# Fitting a minibinder to the strand edge and helix of LSm6

An exposed beta strand poses a double chemical problem: its backbone offers hydrogen bonds that demand precise alignment, while the surrounding side chains need partners of suitable shape and polarity. On the U6 snRNA-associated Sm-like protein LSm6 from Neoptera, such a strand lay beside a helix bearing hydrophobic side chains, with lysines and arginines around the rim.

Target sequence: MSRKEALSQFIQQIHGRPVVVKLNSGVDYRGVLACLDGYMNIALEQTEEYVNGQLKDKYGDAFIRGNNVLYISTQKRRT

Starting minibinder, 68 residues: PSSYELKLERFYAEDGKPLALVRRVEKDSDEEDDEYVLYFDDALEGKSKEELLAIIRANEDELFSDAQ

Here is the predicted structure of the unmutated complex.
Amino acid sequence: MSRKEALSQFIQQIHGRPVVVKLNSGVDYRGVLACLDGYMNIALEQTEEYVNGQLKDKYGDAFIRGNNVLYISTQKRRT
Amino acid sequence: PSSYELKLERFYAEDGKPLALVRRVEKDSDEEDDEYVLYFDDALEGKSKEELLAIIRANEDELFSDAQ
Repeated sequence: MSRKEALSQFIQQIHGRPVVVKLNSGVDYRGVLACLDGYMNIALEQTEEYVNGQLKDKYGDAFIRGNNVLYISTQKRRT
Repeated sequence: PSSYELKLERFYAEDGKPLALVRRVEKDSDEEDDEYVLYFDDALEGKSKEELLAIIRANEDELFSDAQ
């Protein structure tokens, strides 16, 4: 299986999962992954903004441009 | 005590942006609940696999924290 196919399968696997998106600015966004495209643009639902581990704001839907993203990390399910 | 393996795989996005996919896997488990991190930074292109893993391990608590 090619690396391109493996990346696409990973992207599909994480749709609908809770994620943390770290921006290059150091701000975290936590939410449910609604969309991630091949340019690393991200759509989140139920979005919360965190700075230094502190909740700063809550949003509904959020769009994050891929050029601002440092990383995306999946979260374990909440109970 | 918990022990994890970090597995790293390098990719490129459609726009040519370098990516590093890192999985954290519990050594005594085959569970599907592996944690994943994708890095999207041009600075990653010049780093070796060991340098990338060292960065990940130094930030492991932040990168793989549970949701609150």

All structures and binding changes described here were predicted by computer, and none was measured experimentally. Every substitution was made in the binder, and each design was built on and compared with the best design so far.

## Histidine in place of Leu21

This substitution in the binder's second strand was predicted to destabilize the complex. Leucine had rested against Phe10 on the target's helix, and with histidine the binder could not be placed reliably. A polar ring probably suited that hydrophobic neighbor less well.

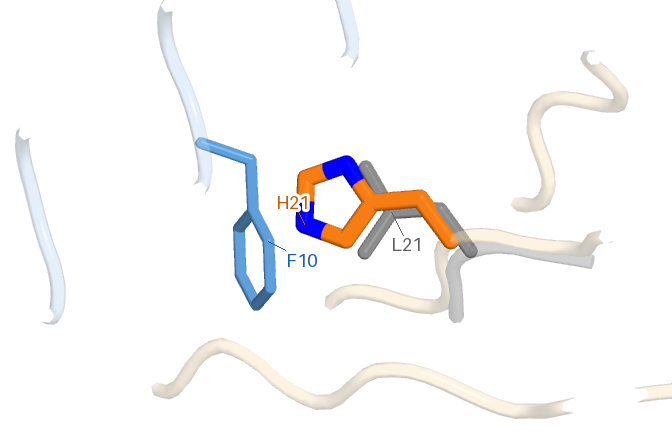
Histidine (orange) in place of Leu21 (gray), with target Phe10 (blue). Only one of the repeated predictions is pictured each time, with dashes for its possible hydrogen bonds; the text goes by what most predictions agree on, which may be fewer bonds.

## Leucine in place of Asp15

Leucine at this loop position was predicted to be deleterious. Aspartate had lain against target Tyr39, but the variant had no dependable binding geometry. The old contact did not explain the loss, though an aromatic neighbor evidently did not guarantee a place for leucine.

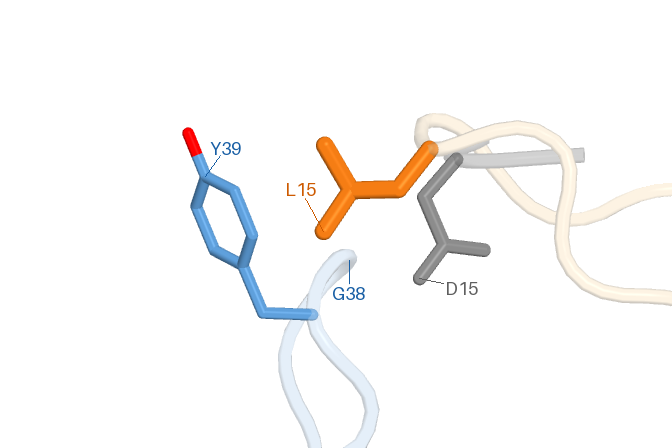
Leucine in place of Asp15, near target Gly38 and Tyr39.

## Lysine in place of Leu21, glutamate in place of Asp34

The pair was predicted to diminish binding, and left the binder's position uncertain. Loop residue Asp34 had only grazed target Arg17 and Thr74, whereas Leu21 had met target Phe10. A charge beside that ring was a plausible cost, although the substitutions were not separated.

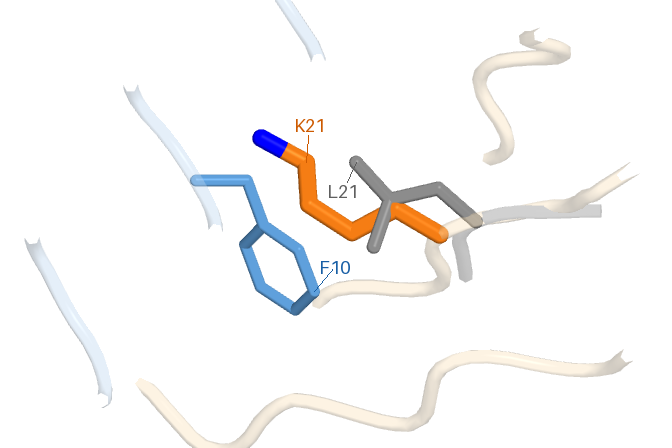
Lysine in place of Leu21, beside target Phe10.

## Asparagine in place of Asp34, glutamine in place of Glu35

The modelled interface improved, and both substitutions were carried forward. Asn34 gained a backbone-mediated hydrogen bond with target Arg17, while Gln35, on the third strand, stayed against target Lys76. Binder Leu19 lost contact with target Leu7. Both acids had become neutral amides, suggesting that these basic neighbors did not require opposite charges here.

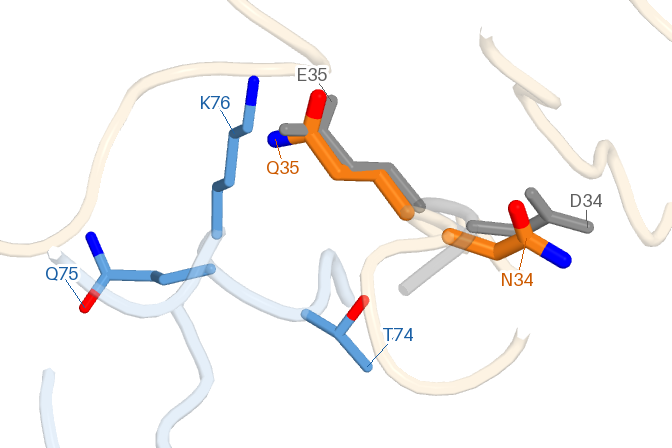
Asparagine in place of Asp34 and glutamine in place of Glu35, with target Thr74, Gln75 and Lys76.

## Tyrosine in place of Leu21, histidine in place of Glu31, isoleucine in place of Val37

This design was predicted to be very harmful, and no credible complex emerged. Previously, Leu21 had contacted target Phe10, Glu31 had brushed target Gln13, and Val37 had lain against target Tyr71 and Ser73. The earlier losses at position 21 made tyrosine a suspect, without proving it responsible.

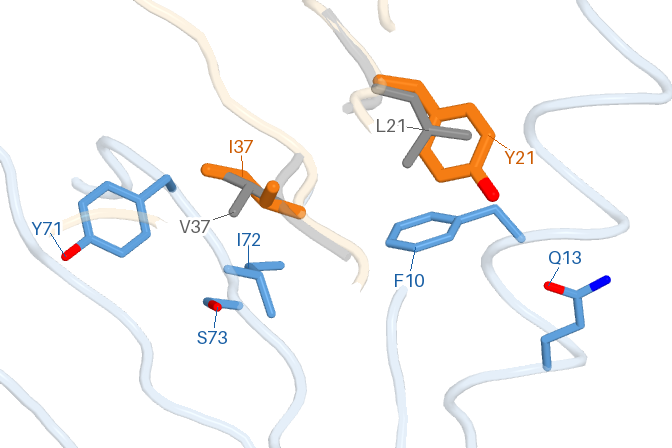
Tyrosine in place of Leu21 and isoleucine in place of Val37, with target Phe10, Tyr71 and Ser73.

## Aspartate in place of Glu62

Shortening this loop acid was predicted to be neutral, and glutamate stayed. It had formed a salt bridge with target Lys22 and both packed against and hydrogen-bonded to target Tyr71. Aspartate made only a backbone-mediated bond with that tyrosine, but binder Leu38 now reached target Leu7, perhaps compensating.

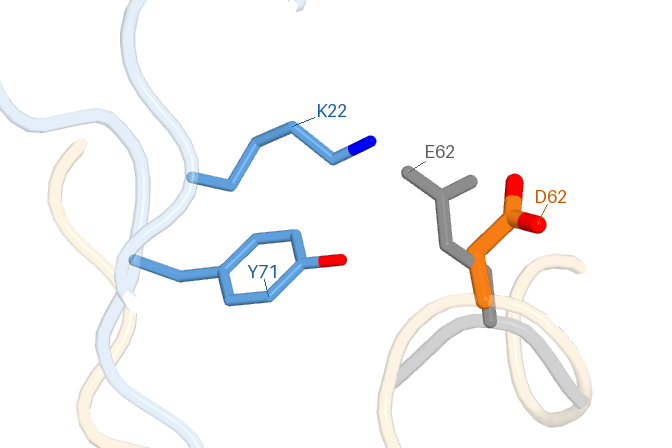
Aspartate in place of Glu62, with target Lys22 and Tyr71.

## Histidine in place of Gln35, isoleucine in place of both Leu63 and Ala67

Together these were predicted to be harmless but brought no gain, so none was kept. His35 touched target Gln75 as well as Lys76, and Ile63 preserved leucine's contacts with target Tyr71 and Ser73. Ile67 reached beyond alanine's partner, target Gln75, to target Val20. Losing the bond between Asn34 and target Arg17 may have offset the extra packing.

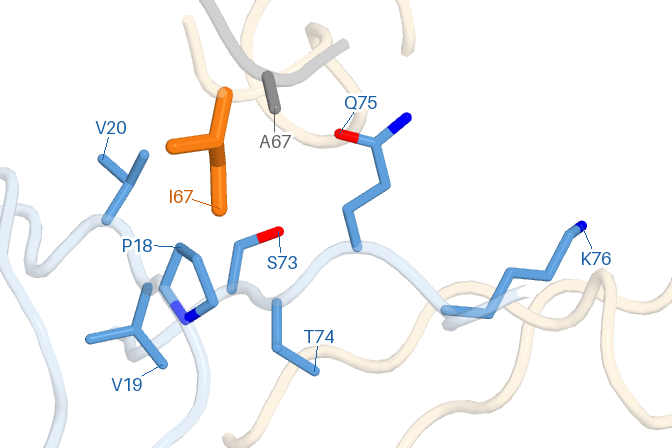
Isoleucine in place of Ala67, near target Val20 and Gln75.

## Glutamine in place of Phe11, histidine in place of Tyr36

These strand substitutions were predicted to destabilize the complex severely, leaving no trustworthy arrangement. Phe11 had covered target Arg3, Ala6 and Leu7. Tyr36 had packed against target Phe10, Arg17 and Thr74, hydrogen-bonded to target Gln13, and paired with the target's backbone at Thr74. Smaller, more polar side chains probably covered the helix poorly, though either could have dominated.

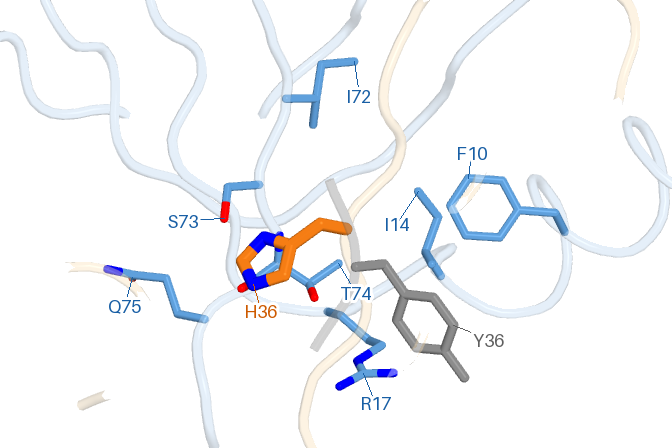
Histidine in place of Tyr36, overlaid on the earlier complex, with target Phe10, Arg17 and Thr74.

## Histidine in place of Leu19, leucine in place of Phe40, glutamate in place of Ala67

The modelled interface deteriorated sharply, and the binder's placement became unreliable. Leu19 and Phe40 had shared target Met40, with Phe40 also spanning target Val69 through Ile72, while Ala67 had touched target Gln75. Added polarity beside the methionine may have hurt, but no single cause was isolated.

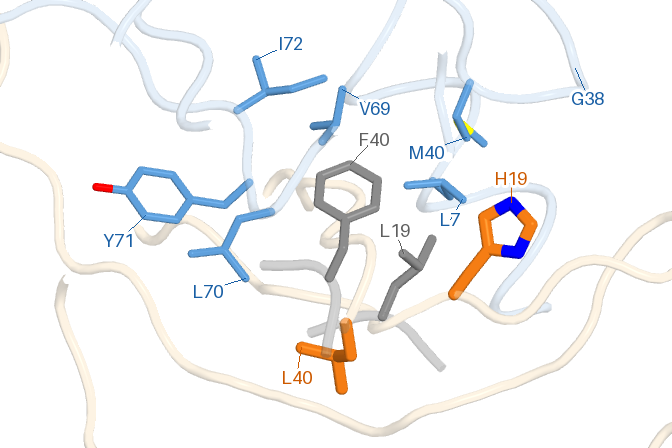
Histidine in place of Leu19 and leucine in place of Phe40, with target Met40, Leu70 and Ile72.

## Threonine in place of Glu14, glutamine in place of Leu38, arginine in place of Glu62

This combination was predicted to diminish binding greatly and gave no convincing complex. Glu14 had contacted target Gly38 and Tyr39, Leu38 had met target Phe10 while pairing with target Ile72, and Glu62 had formed the salt bridge with target Lys22. An amide in the hydrophobic patch and a positive charge near lysine were both plausible liabilities.

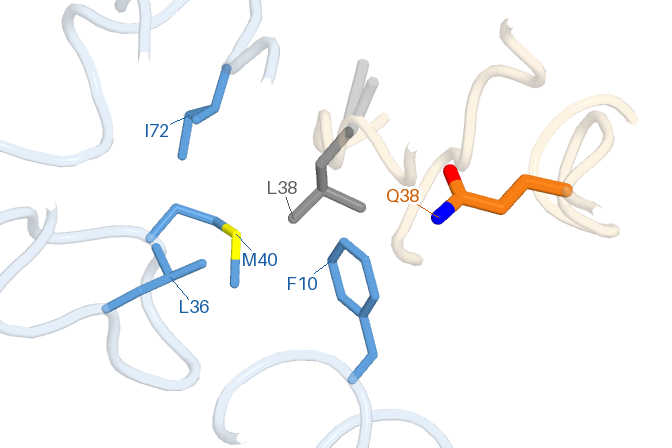
Glutamine in place of Leu38, overlaid on the earlier complex, with target Phe10, Met40 and Ile72.

## Leucine in place of Tyr39

This third-strand substitution was predicted to boost binding greatly and joined the best design so far. Tyrosine had pressed against target Leu70 and Tyr71, which leucine only skimmed. Nearby, Phe40 gained contact with target Gly66 and Asp42 hydrogen-bonded to target Asn24, although Ala67 left target Gln75. Removing bulk may have let the adjoining loop settle closer.

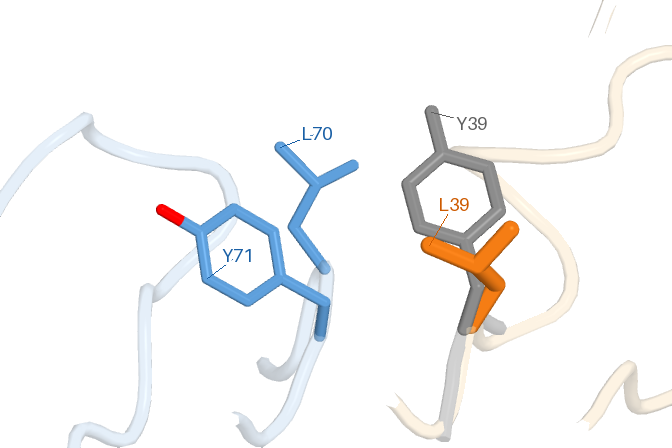
Leucine in place of Tyr39, beside target Leu70 and Tyr71.

## Serine in place of Val37

Serine on the same strand was predicted to be harmful. It traded valine's packing against target Tyr71 for contact and a hydrogen bond with target Ser73. Binder Leu39 picked up target Tyr71, while Asp15 lost target Tyr39. The polar bond apparently did not repay the lost nonpolar surface.

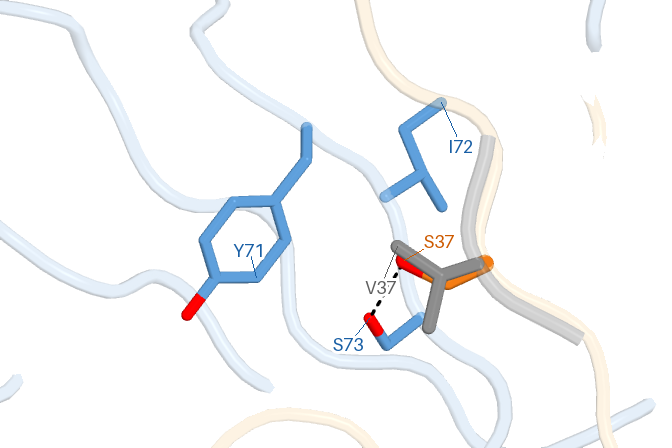
Serine in place of Val37, with target Tyr71 and Ser73.

## Isoleucine in place of Val37

On its own, isoleucine was predicted to be neutral, and valine was retained. Both packed against target Tyr71, although Glu62 lost its hydrogen bond to that residue. Taken with serine, this suggested a preference for a branched hydrophobic side chain, with some latitude in size.

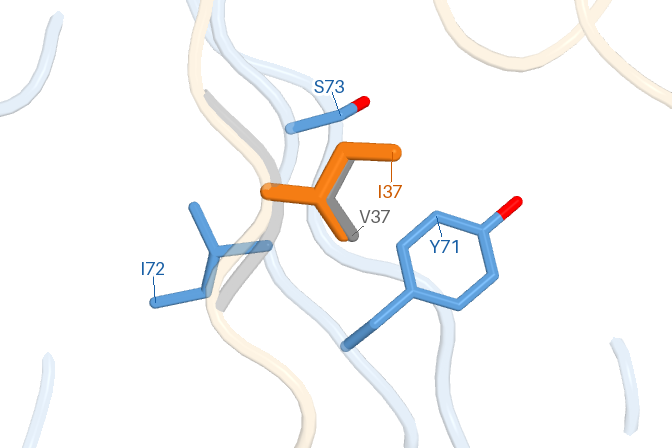
Isoleucine in place of Val37, with target Tyr71 and Ser73.

## Tyrosine in place of Ala13, glycine in place of Glu31, glutamine in place of Glu32

These were predicted to be strongly deleterious, with no well-defined complex. First-strand Ala13 had lightly touched target Gly38 and Met40. In the loop, Glu31 had hydrogen-bonded to target Gln13 and Glu32 had grazed target Arg17. Crowding by tyrosine or a loop loosened by glycine could have contributed.

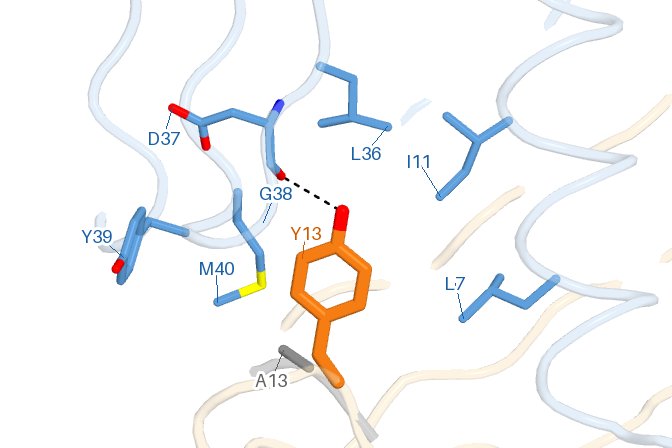
Tyrosine in place of Ala13, near target Gly38 and Met40.

## Isoleucine in place of Glu14, tryptophan in place of Leu21

The modelled interface deteriorated greatly, leaving the new contacts uncertain. Glu14 had made a backbone hydrogen bond with target Gly38, which a beta-branched residue might have strained. Tryptophan may have been too large for leucine's place beside target Phe10. Every design replacing Leu21 had lost ground, though only histidine was tried alone.

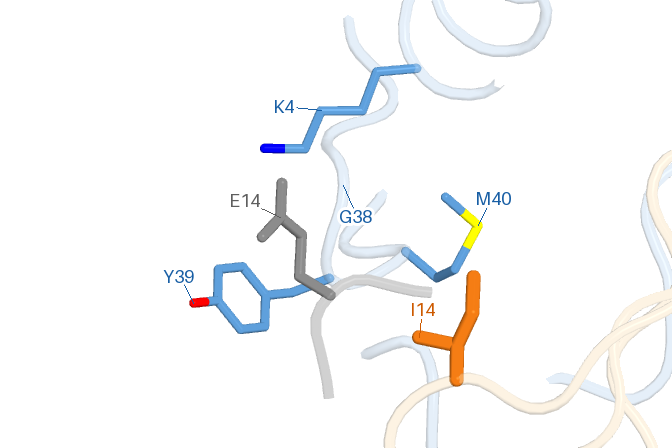
Isoleucine in place of Glu14, overlaid on the earlier complex, with target Gly38 and Tyr39.

## Phenylalanine in place of Leu63

Phenylalanine in the binder's tail was predicted to stabilize the complex and was kept. Like leucine it lay against target Tyr71, though the backbone bond to target Ser73 disappeared. Leu39 and Glu62 also gained packing against that tyrosine, and Asp66 made a backbone-mediated bond with target Gln75. The ring may have helped organize a snugger cluster.

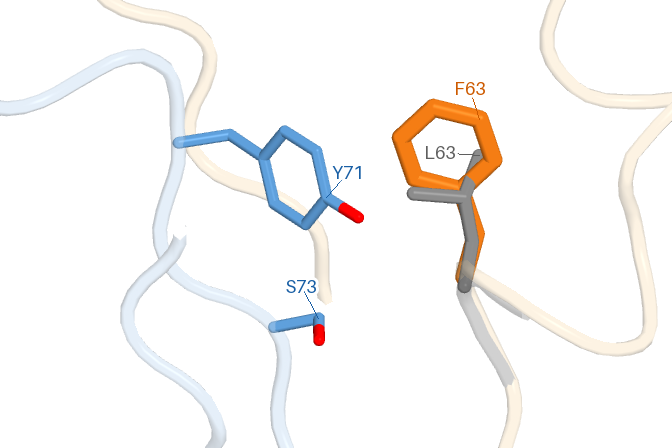
Phenylalanine in place of Leu63, with target Tyr71 and Ser73.

## Asparagine in place of Phe11, valine in place of Ala67

This pair was predicted to diminish binding sharply. Asn11 held no persistent contact where phenylalanine had covered target Arg3, Ala6 and Leu7. Val67 touched target Gln75, giving up alanine's contacts with target Pro18 and Lys76. Binder Tyr12 reached target Arg3, but the bond to target Gln13 and salt bridge with target Lys22 vanished. Uncovering the helix was again a likely, unisolated cause.

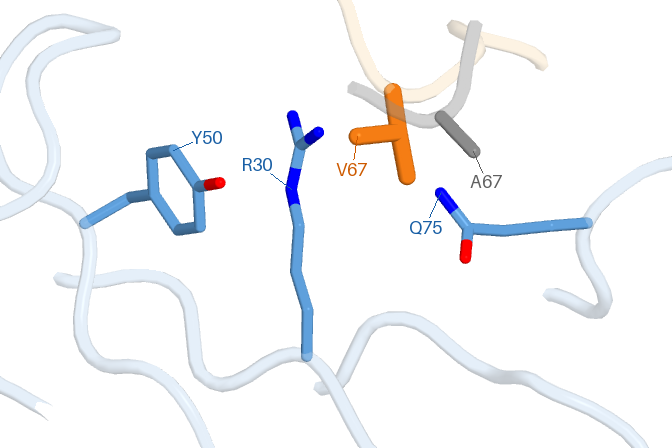
Valine in place of Ala67, with the earlier binder overlaid on the new complex, near target Arg30, Tyr50 and Gln75.

## Tyrosine in place of Asp33, proline in place of Ser65, alanine in place of Asp66

These loop substitutions were predicted to be beneficial, and all were carried forward. Tyr33 lay against target Arg77, where aspartate had lacked a steady partner. Pro65 exchanged serine's hydrogen bond to target Gln75 for packing against target Val20, Ser73 and Gln75, preserving backbone pairing with target Lys76. Ala66 lost its predecessor's bond with target Gln75. Broader packing and a stiffer tail may together have outweighed the lost bonds.

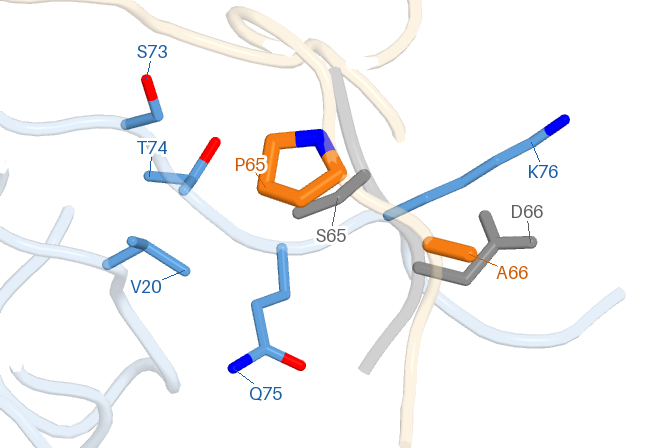
Proline in place of Ser65 and alanine in place of Asp66, with target Val20, Gln75 and Lys76.

## Glycine in place of Phe40, arginine in place of Asp42, leucine in place of Ile55

This set was predicted to be helpful and was adopted. Gly40 surrendered the ring's extensive packing but kept the backbone bond with target Leu70. Arg42 touched target Asn24 without aspartate's hydrogen bond, and helical position 55 stayed out of contact. Meanwhile Leu38 reached target Met40, Val37 met target Ser73, and Asp15 regained target Tyr39. The strand may have seated better without the ring, though no substitution could be credited alone.

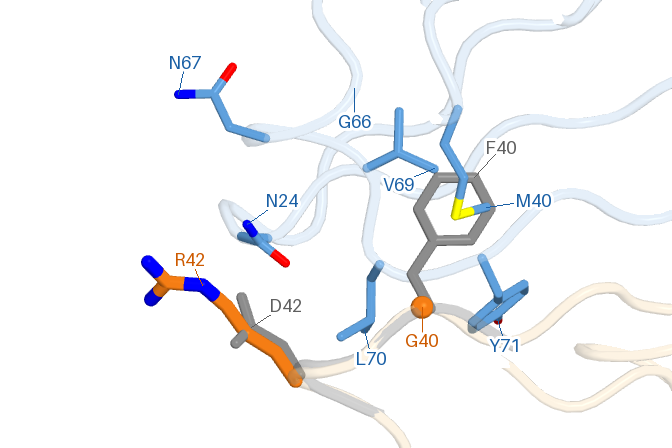
Glycine in place of Phe40 and arginine in place of Asp42, with target Asn24, Met40 and Leu70.

## The final design and what the predictions favored

That last design was the best overall, predicted to bind far better than the start. It carried the new residues Tyr33, Asn34, Gln35, Leu39, Gly40, Arg42, Leu55, Phe63, Pro65 and Ala66.

Final sequence: PSSYELKLERFYAEDGKPLALVRRVEKDSDEEYNQYVLLGDRALEGKSKEELLALIRANEDEFFPAAQ

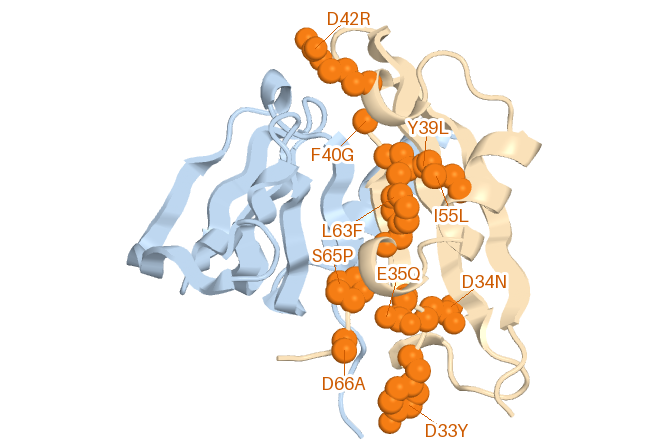
The final complex, with the target pale blue, the binder pale orange and the substituted side chains as orange spheres.

The predictions favored a binder whose backbone at positions 36, 38 and 40 paired with target Thr74, Ile72 and Leu70. Over the target's helix and Met40, they favored keeping aromatics at binder positions 11 and 36 and leucines at 19, 21 and 38, although most of that evidence came from combined substitutions. Around target Tyr71, they preferred valine or isoleucine at binder position 37, leucine over tyrosine at 39, and phenylalanine at 63. Position 40 needed no ring in the final context, and either acid served at 62.

At the rim, the favored combinations included tyrosine at 33, neutral amides at 34 and 35, and proline at 65. The predictions argued against polar replacements at 11, 21, 37 and 38, against leucine at 15 and, less certainly, against bulky rings at 13 or 21.